Engineer: A tryptophan on a strand, with aliphatic and acidic neighbours, marks our site on the chloroplast ATP synthase epsilon chain of Pyropia yezoensis.

The target sequence: MTLNIRIIAPDRTVWDAEAQEIILPSSTGQLGILTGHAPLLTALDIGVMRVRVDKEWMPIVLLGGFAEIENNQLTILVNGAEEASQIDLSEAEKNLDTATQLLSDASSNKEKIEATQKIRKARARVQAATAATS

The starting antibody Fv, our first parent sequence: VH: EVQLVQSGAEVKKPGSSVKVSCKASGGKFSTSTFSWVRQAPGQGLEWMGAIMVPSGKTNYAQKFQGRVTITADESTSTAYMELSSLRSEDTAVYYCARKIGLIFLRFYWGQGTLVTVSS VL: NFMLTQPHSVSESPGKTVTISCTRSSGSFGLNNIQWYQQRPGSAPTTVIYEATKRPSGVPDRFSGSIDSSSNSASLTISGLKTEDEADYYCQSYESSSFRMIFGGGTKLTVL

The predicted pose of the binder on its target:
């Protein structure tokens, strides 16, 4: 038995795939999905989704959204997605340093919110790129 | 630095089979999907089928169903395409094309393998 | 299944700009599901644009890609046209559920 994954980004149908296991960056923590999972709707944080096809784990950065599981169909609505193989680790690490400095220098609530979001994205990209090289 | 190197040109008789190899270097072989695409003289690009290495699953264009077999060997980082019951209209350049990962849409191409089917 | 339709040929003078269209018969390209390939005679296709707008390393920035959702078409634009750009150009989309690459019929670019 397998899970059917559908990833949908704004203004398009995205990807359909079969997988044995998925780990989602749920708003409540990491959420593992296997076949037979009960129906669930969850919000997703900016973070790393991991998709297992047989023994291969494929990390994907998600820029927030929602996921719904029902009858082994996992539908993921995202604001953006980036595959780990597309990520330059050195660039992601520099972006994380830059975003961290922006938060340190932020003086308004708007600046703090923006810097925090950049940190979450940069951290997820570092994590995904690191996992893909292992 | 991703490279795909295909086996050399072949001349075949009608009714025989051909097996073309595609050796991959760079990137993660185990997360790749290999497509085979052919181009008859003066014609466009025609998708024949693919193998998703992680699952071993294949899909073939209906036109080639029953005549084409696509395989992958992780130990040698090589994908293969075998086409049987060759006809003169199978004379074409055969390309492998490689996609690495699940959602990344970049394809890398081999240099092509000319297969000539003549009596 | 959907089809990708390209003009059979386009021509333009050196130094000018040419745009090659690729129209999808049904459904949407989405954000990035279009690739463009250049093929010179006797050579394998090479990627000039992937994911609608991205250039591989070594492809000049005079090559650009776009999607026009109102006409359900994608475009490859080549500015500062050079005689070396004379080639066949293919658009391609990917159907992830079936692992299928779907190609346009190709466009012959002539530089006069």
């Amino acid at each position: 038995m397998t899970l059917n994954i559908r990833i949908i980004a704004p203004d398009r149908t995205v990807w359909d795939a079969e997988a044995q296991e998925i780990i989602l960056p749920s708003s409540t923590g990491q959420l593992g999905i296997l076949t037979g999972h009960a129906p669930l709707l969850t919000a997703l944080d900016i973070g790393v989704m991991r998709v297992r096809v047989d023994k291969e784990w494929m990390p994907i950065v998600l820029l927030g959204g929602f996921a719904e599981i029902e009858n082994n169909q996992l539908t993921i609505l995202v604001n953006g997605a980036e595959e780990a193989s597309q990520i330059d680790l050195s660039e992601a690490e520099k972006n994380l340093d830059t975003a961290t400095q922006l938060l340190s220098d932020a003086s308004s609530n708007k600046e703090k919110i923006e810097a925090t979001q950049k940190i979450r994205k940069a951290r997820a990209r570092v994590q995904a790129a690191t996992a893909a090289t292992s | 630095e991703v490279q795909l190197v295909q086996s050399g040109a072949e001349v075949k008789k009608p009714g025989s089979s051909v097996k073309v190899s595609c050796k991959a270097s760079g990137g993660k072989f185990s997360t790749s999907t290999f497509s085979w695409v052919r181009q008859a003289p003066g014609q466009g690009l025609e998708w024949m089928g693919a193998i998703m290495v992680p699952s071993g699953k294949t899909n073939y264009a209906q036109k080639f169903q029953g005549r084409v077999t696509i395989t992958a060997d992780e130990s040698t980082s090589t994908a293969y395409m075998e086409l049987s019951s060759l006809r003169s209209e199978d004379t074409a350049v055969y390309y492998c094309a490689r996609k690495i990962g699940l959602i990344f849409l970049r394809f890398y191409w081999g240099q092509g393998t000319l297969v000539t089917v003549s009596s | 299944n959907f089809m990708l339709t390209q003009p059979h040929s386009v021509s333009e003078s050196p130094g000018k700009t040419v745009t090659i269209s690729c129209t999808r018969s049904s459904g949407s390209f989405g954000l990035n599901n279009i690739q463009w390939y250049q093929q010179r005679p006797g050579s394998a296709p090479t990627t000039v644009i992937y994911e609608a707008t991205k250039r591989p390393s070594g492809v000049p920035d005079r090559f650009s890609g776009s999607i026009d959702s109102s006409s359900n078409s994608a475009s490859l634009t080549i500015s500062g046209l050079k005689t070396e750009d004379e080639a066949d150009y293919y658009c391609q989309s990917y159907e992830s559920s079936s692992f299928r690459m779907i190609f346009g019929g190709g466009t012959k670019l002539t530089v006069l």

Analyst: Every structure and binding verdict here is computed, with no experiment behind it. Antibody residues carry HC or LC, for heavy or light chain, and untagged residues are the target's. Numbering is sequential along each chain.

Engineer: HC T31 rests against E56 and M58, HC G101 grazes M58 and E83, and HC F104 contacts Q86 and E83, bonding to the latter through its backbone. Does HC T31E+G101P+F104V retain, exceed or fall short of the parent's binding?

Analyst: It falls far short in the prediction, with no reliable pose. Glutamate might repel E56, or proline might distort the loop, but the swaps cannot be separated.

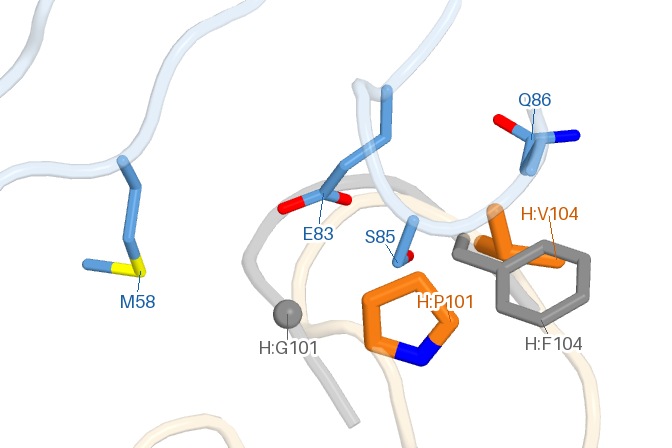
HC F104V and HC G101P are overlaid on the parent pose near M58, E83 and Q86, with old side chains gray, new ones orange and target residues blue. Only one of the repeated predictions is pictured each time, with dashes for its possible hydrogen bonds; some don't hold up in repeat predictions, and the text doesn't count them.

Engineer: HC I100 just brushes S85. Does HC I100Y leave affinity intact?

Analyst: No, predicted affinity drops. The tyrosine does settle against S85, so the contacts don't explain the loss.

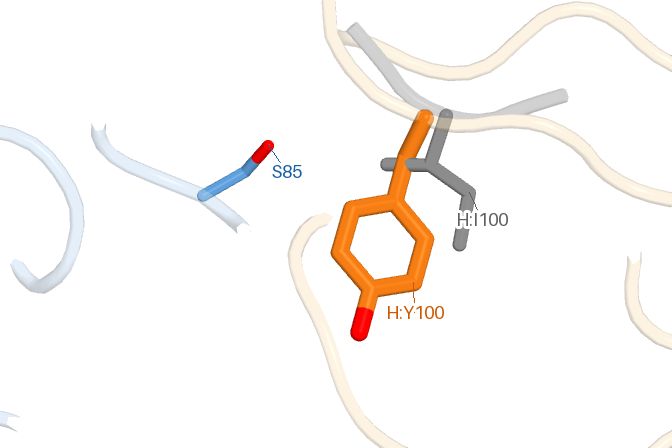
HC I100Y is shown beside target S85.

Engineer: HC K28 forms a salt bridge with E56, HC P54 leans on V53, and LC E51 skims Q86. Would you keep or drop HC K28H + HC P54L + LC E51L?

Analyst: Drop it; modelled binding suffers badly, and placement becomes uncertain. Mostly neutral histidine is a poor salt-bridge partner, though the other swaps could also be responsible.

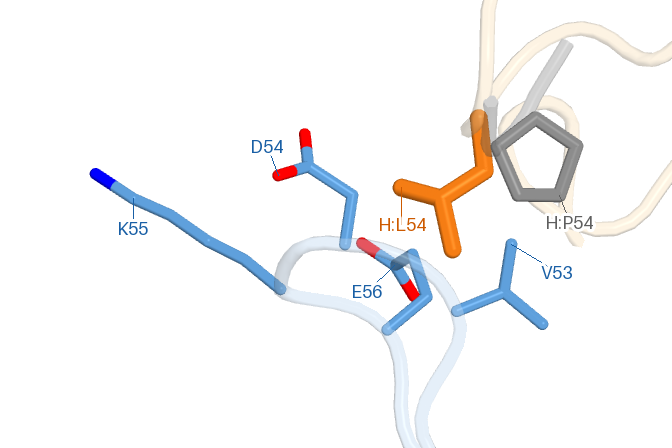
HC P54L is overlaid on the parent pose beside target V53 to E56.

Engineer: HC K28R+F104S replaces the lysine paired with E56 and the ring lying on E83 and Q86. Does this variant show enhanced affinity?

Analyst: Yes, predicted affinity is enhanced, and it becomes the parent sequence. HC S104 keeps the backbone bond to E83, HC I100 gains one to S85, and HC R106 meets Q86, while HC R28 only grazes E56. Removing the ring may let the loop settle, but neither swap is isolated.

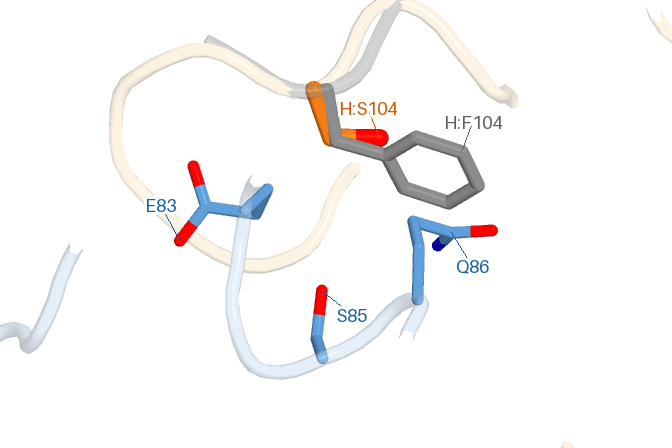
HC F104S is shown with target E83, S85 and Q86.

Engineer: HC G27 has no consistent target contact. Is HC G27L expected to increase affinity?

Analyst: No; a decrease is expected. Leucine hardly reaches T133 and S134, although HC R28 gains contact with A132. The loop may need glycine's flexibility.

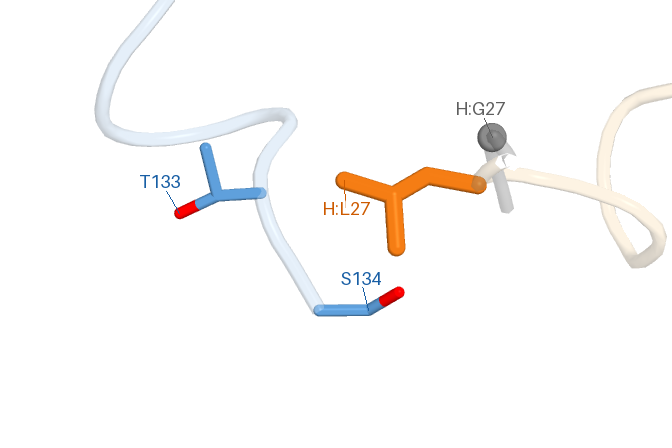
HC G27L is shown near target T133 and S134.

Engineer: HC S55 brushes V53, HC L102 nestles among A17, V51, M58 and I60, and the backbones of HC L102 and HC S104 bond to E83. How does HC S55L+L102I+S104G compare with the parent?

Analyst: Its predicted binding falls far short, without a dependable pose. Isoleucine branches nearer the backbone and may fit that hydrophobic patch poorly, but it is only one suspect.

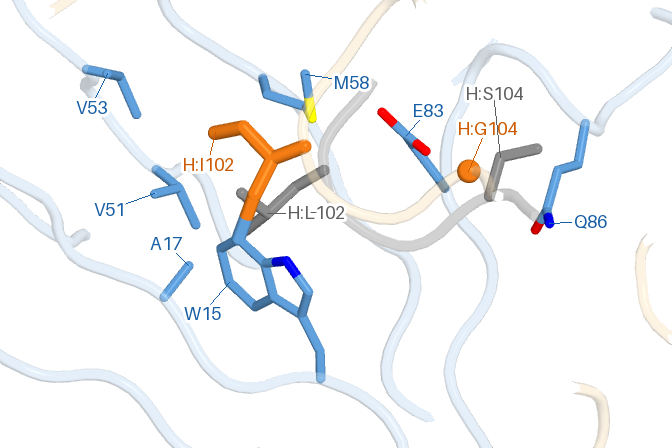
HC L102I and HC S104G are shown with target A17, V51, M58 and E83.

Engineer: HC M52 skims V53 and M58, HC I103 lies against W15, I60 and A81 to E83, and LC S97 meets D16. Does affinity survive HC M52L + HC I103K + LC S97Y?

Analyst: No, computed affinity drops sharply, and no trustworthy pose emerges. Burying lysine's charge in a largely nonpolar patch is a plausible cause, though not an isolated one.

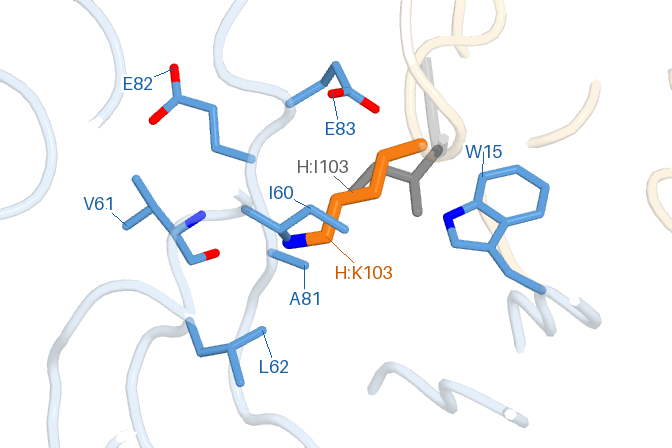
HC I103K is overlaid on the parent pose among target W15, I60 and A81 to E83.

Engineer: HC M52 and HC S55 touch V53 only lightly, as LC G30 does D11 to T13. Would you keep HC M52F + HC S55N + LC G30D?

Analyst: Keep it; predicted binding improves, making this the parent sequence. HC F52 and HC N55 press on V53, HC P54 reaches M58, and LC D30 lies against R12. Fuller packing and an acid near arginine may both contribute.

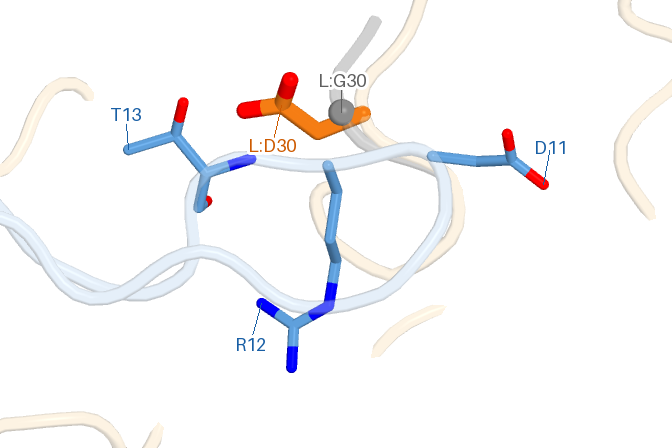
LC G30D is shown with target D11, R12 and T13.

Engineer: LC N32 rests on R12. Does LC N32G enhance affinity?

Analyst: Yes, in the prediction, and it becomes the parent sequence. The glycine bonds backbone to backbone with D11. HC I103 gains a backbone bond to R12 and HC S104 a hydrogen bond to Q86, though HC I103 loses packing on W15, and LC L31 on D11. Removing the side chain probably lets the main chain approach.

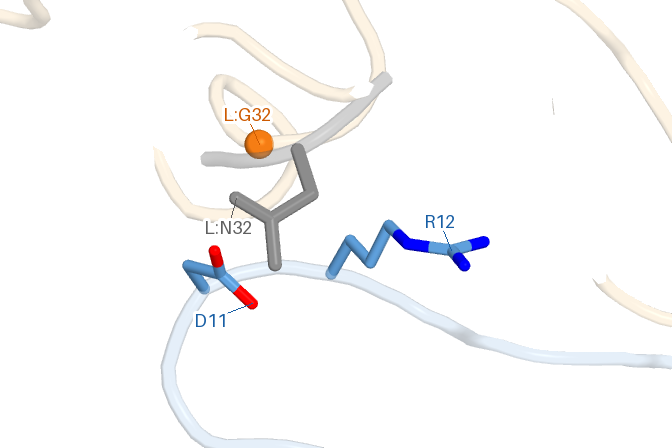
LC N32G is shown beside target D11 and R12.

Engineer: HC R28 now pairs with E56 and bonds to the S134 backbone. HC I103 sits among V14, I60 and A81 to E83, and LC G32 bonds to D11. Should HC R28K + HC I103F + LC G32N increase affinity?

Analyst: No; a large decrease is expected. Lysine keeps the salt bridge, but the replaced residues' bonds to S134, R12 and D11 disappear, and HC S104 leaves Q86. Added bulk at HC 103 or LC 32 may unseat the loops.

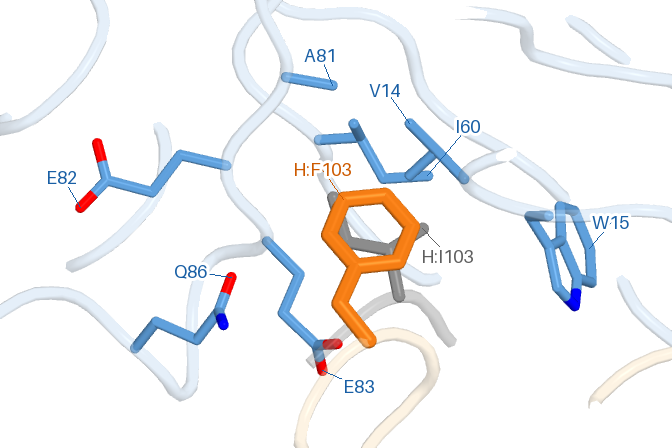
HC I103F is shown among target V14, W15, I60 and A81 to E83.

Engineer: HC R28F+F52W replaces the arginine holding E56 and S134, and the ring on V53. Does it match, beat or trail the parent?

Analyst: It trails in predicted binding. HC F28 lies on A132 and T133, and HC W52 on W15 and V53. That packing may not repay the lost salt bridge.

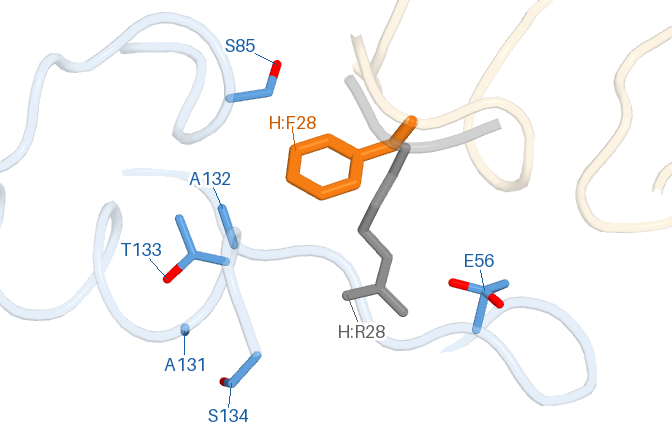
HC R28F is shown with target E56 and A131 to S134.

Engineer: HC F52 covers V53, HC S104 bonds to E83 and Q86, and LC G32 to D11. Does HC F52M + HC S104N + LC G32N leave affinity intact?

Analyst: No, modelled affinity drops steeply. HC M52 still meets V53 and LC N32 still bonds to D11, but HC N104 lacks the Q86 hydrogen bond. LC L31 loses its backbone bond with D11, and LC N33 and LC E51 stop packing against R12, suggesting a poorer light-chain fit.

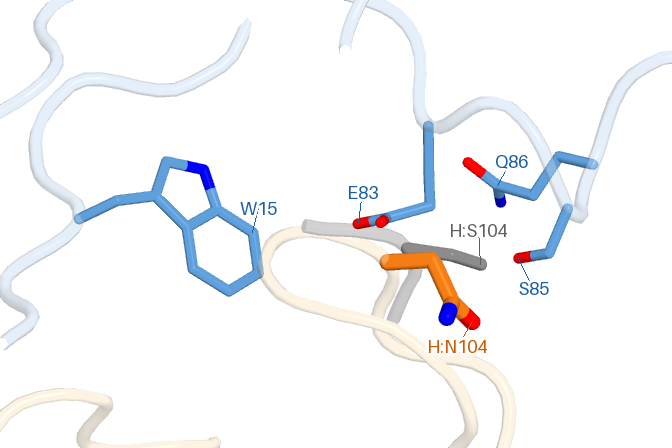
HC S104N is shown with target W15, E83, S85 and Q86.

Engineer: HC I103 contacts V14, I60 and A81 to E83, with backbone bonds to R12 and E83. Would you keep HC I103V or drop it?

Analyst: Either way; predicted binding is about the same, so the parent sequence stands. Valine preserves those contacts, and LC Y50 picks up Q86. A slightly smaller branched side chain apparently suffices.

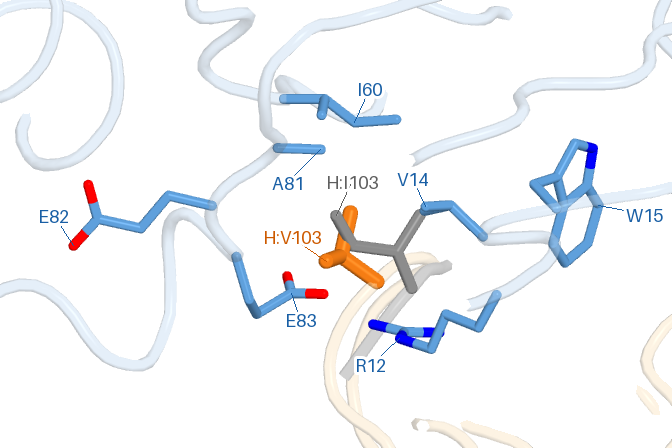
HC I103V is shown with target R12, V14, I60 and A81 to E83.

Engineer: HC T31 rests on E56 and M58, HC L105 on R12, and LC G32 bonds to the D11 backbone. Does HC T31I + HC L105Q + LC G32N show enhanced affinity?

Analyst: No, predicted affinity is diminished. HC I31 keeps the same partners and LC N32 bonds to D11, but HC Q105 merely grazes T13. LC N33 leaves R12, LC D30 loses its T13 bond, and HC E74 approaches the like-charged E56. A looser hold around R12 may contribute.

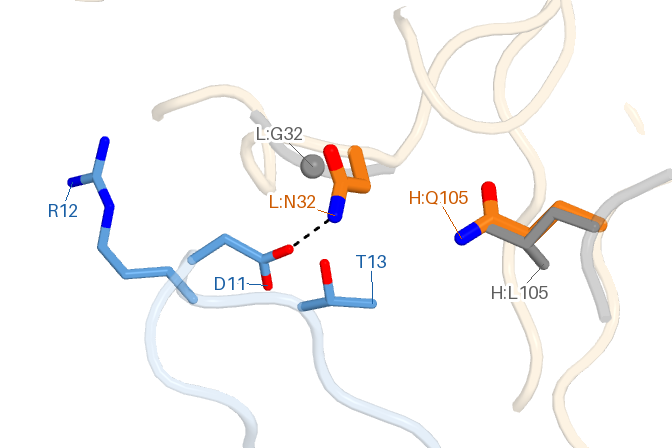
LC G32N and HC L105Q are shown with target D11, R12 and T13.

Engineer: HC I103R alone replaces the isoleucine among V14, I60 and A81. Is an increase in affinity expected?

Analyst: No; a large decrease is expected. The antibody adopts a different pose, with arginine bonding to N4, T75 and the L74 backbone, close to the positive R6. The original patch probably cannot accommodate a long, charged side chain, despite the glutamates nearby.

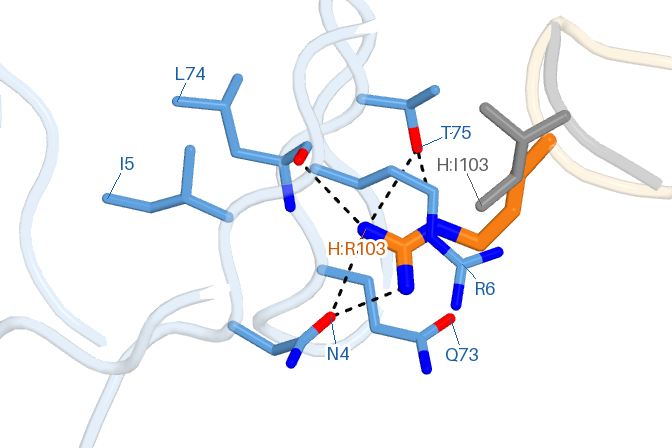
HC I103R is shown near target N4, R6 and Q73 to T75, with the parent overlaid on the new pose.

Engineer: HC R28 holds E56 and S134, LC S96 touches W15, and both LC S96 and LC S97 bond to the D16 backbone. Does HC R28Q + LC S96Y + LC S97N retain, exceed or fall short of the parent's binding?

Analyst: It is predicted to fall short. HC Q28 bonds to the A132 and S134 backbones, LC Y96 bonds to R12 and the V14 backbone, and LC N97 only brushes D16 and A17. These may be poor substitutes for the salt bridge and the D16 bonds.

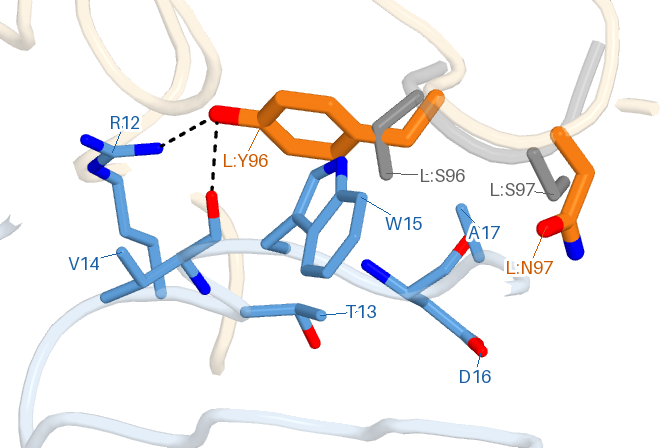
LC S96Y and LC S97N are shown along target R12 to A17.

Engineer: Which design comes out best overall?

Analyst: The one carrying HC K28R+M52F+S55N+F104S and LC G30D+N32G. It has a confidently modelled interface and far better predicted binding than the start.

Its sequence: VH: EVQLVQSGAEVKKPGSSVKVSCKASGGRFSTSTFSWVRQAPGQGLEWMGAIFVPNGKTNYAQKFQGRVTITADESTSTAYMELSSLRSEDTAVYYCARKIGLISLRFYWGQGTLVTVSS VL: NFMLTQPHSVSESPGKTVTISCTRSSGSFDLGNIQWYQQRPGSAPTTVIYEATKRPSGVPDRFSGSIDSSSNSASLTISGLKTEDEADYYCQSYESSSFRMIFGGGTKLTVL

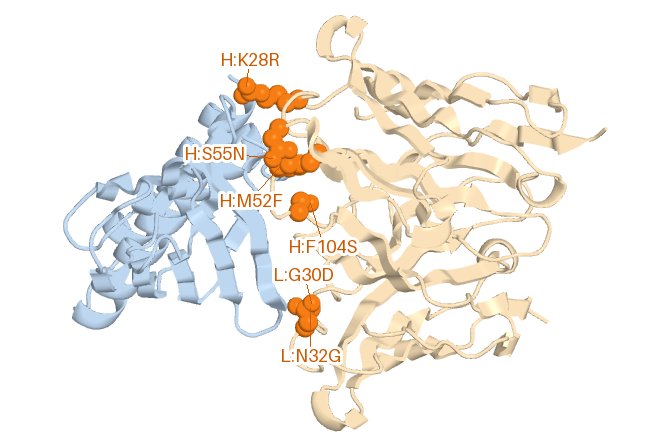
The final complex shows the target in pale blue and the antibody in pale orange, with side chains that differ from the start as orange spheres.

Engineer: What does this target want from a binder?

Analyst: The predictions favor an aliphatic tip on the third heavy-chain binding loop: HC L102 against W15, V51, M58 and I60, and isoleucine or valine at HC 103 against V14, I60 and A81. Backbone bonds from HC 102 to 104 anchor it to E83, and the small, polar HC S104 reaches Q86.

Around that core, they favor glycine at LC 32 for backbone pairing with D11. With less certainty, because the swaps come in groups, they favor positive HC R28 opposite E56, HC F52 and HC N55 over V53, acidic LC D30 beside R12, and serines at LC 96 and 97 along the D16 backbone. They argue against positive charge at HC 103, tyrosine at HC 100 and leucine at HC 27, and against trading the E56 salt bridge for extra contact at the rim.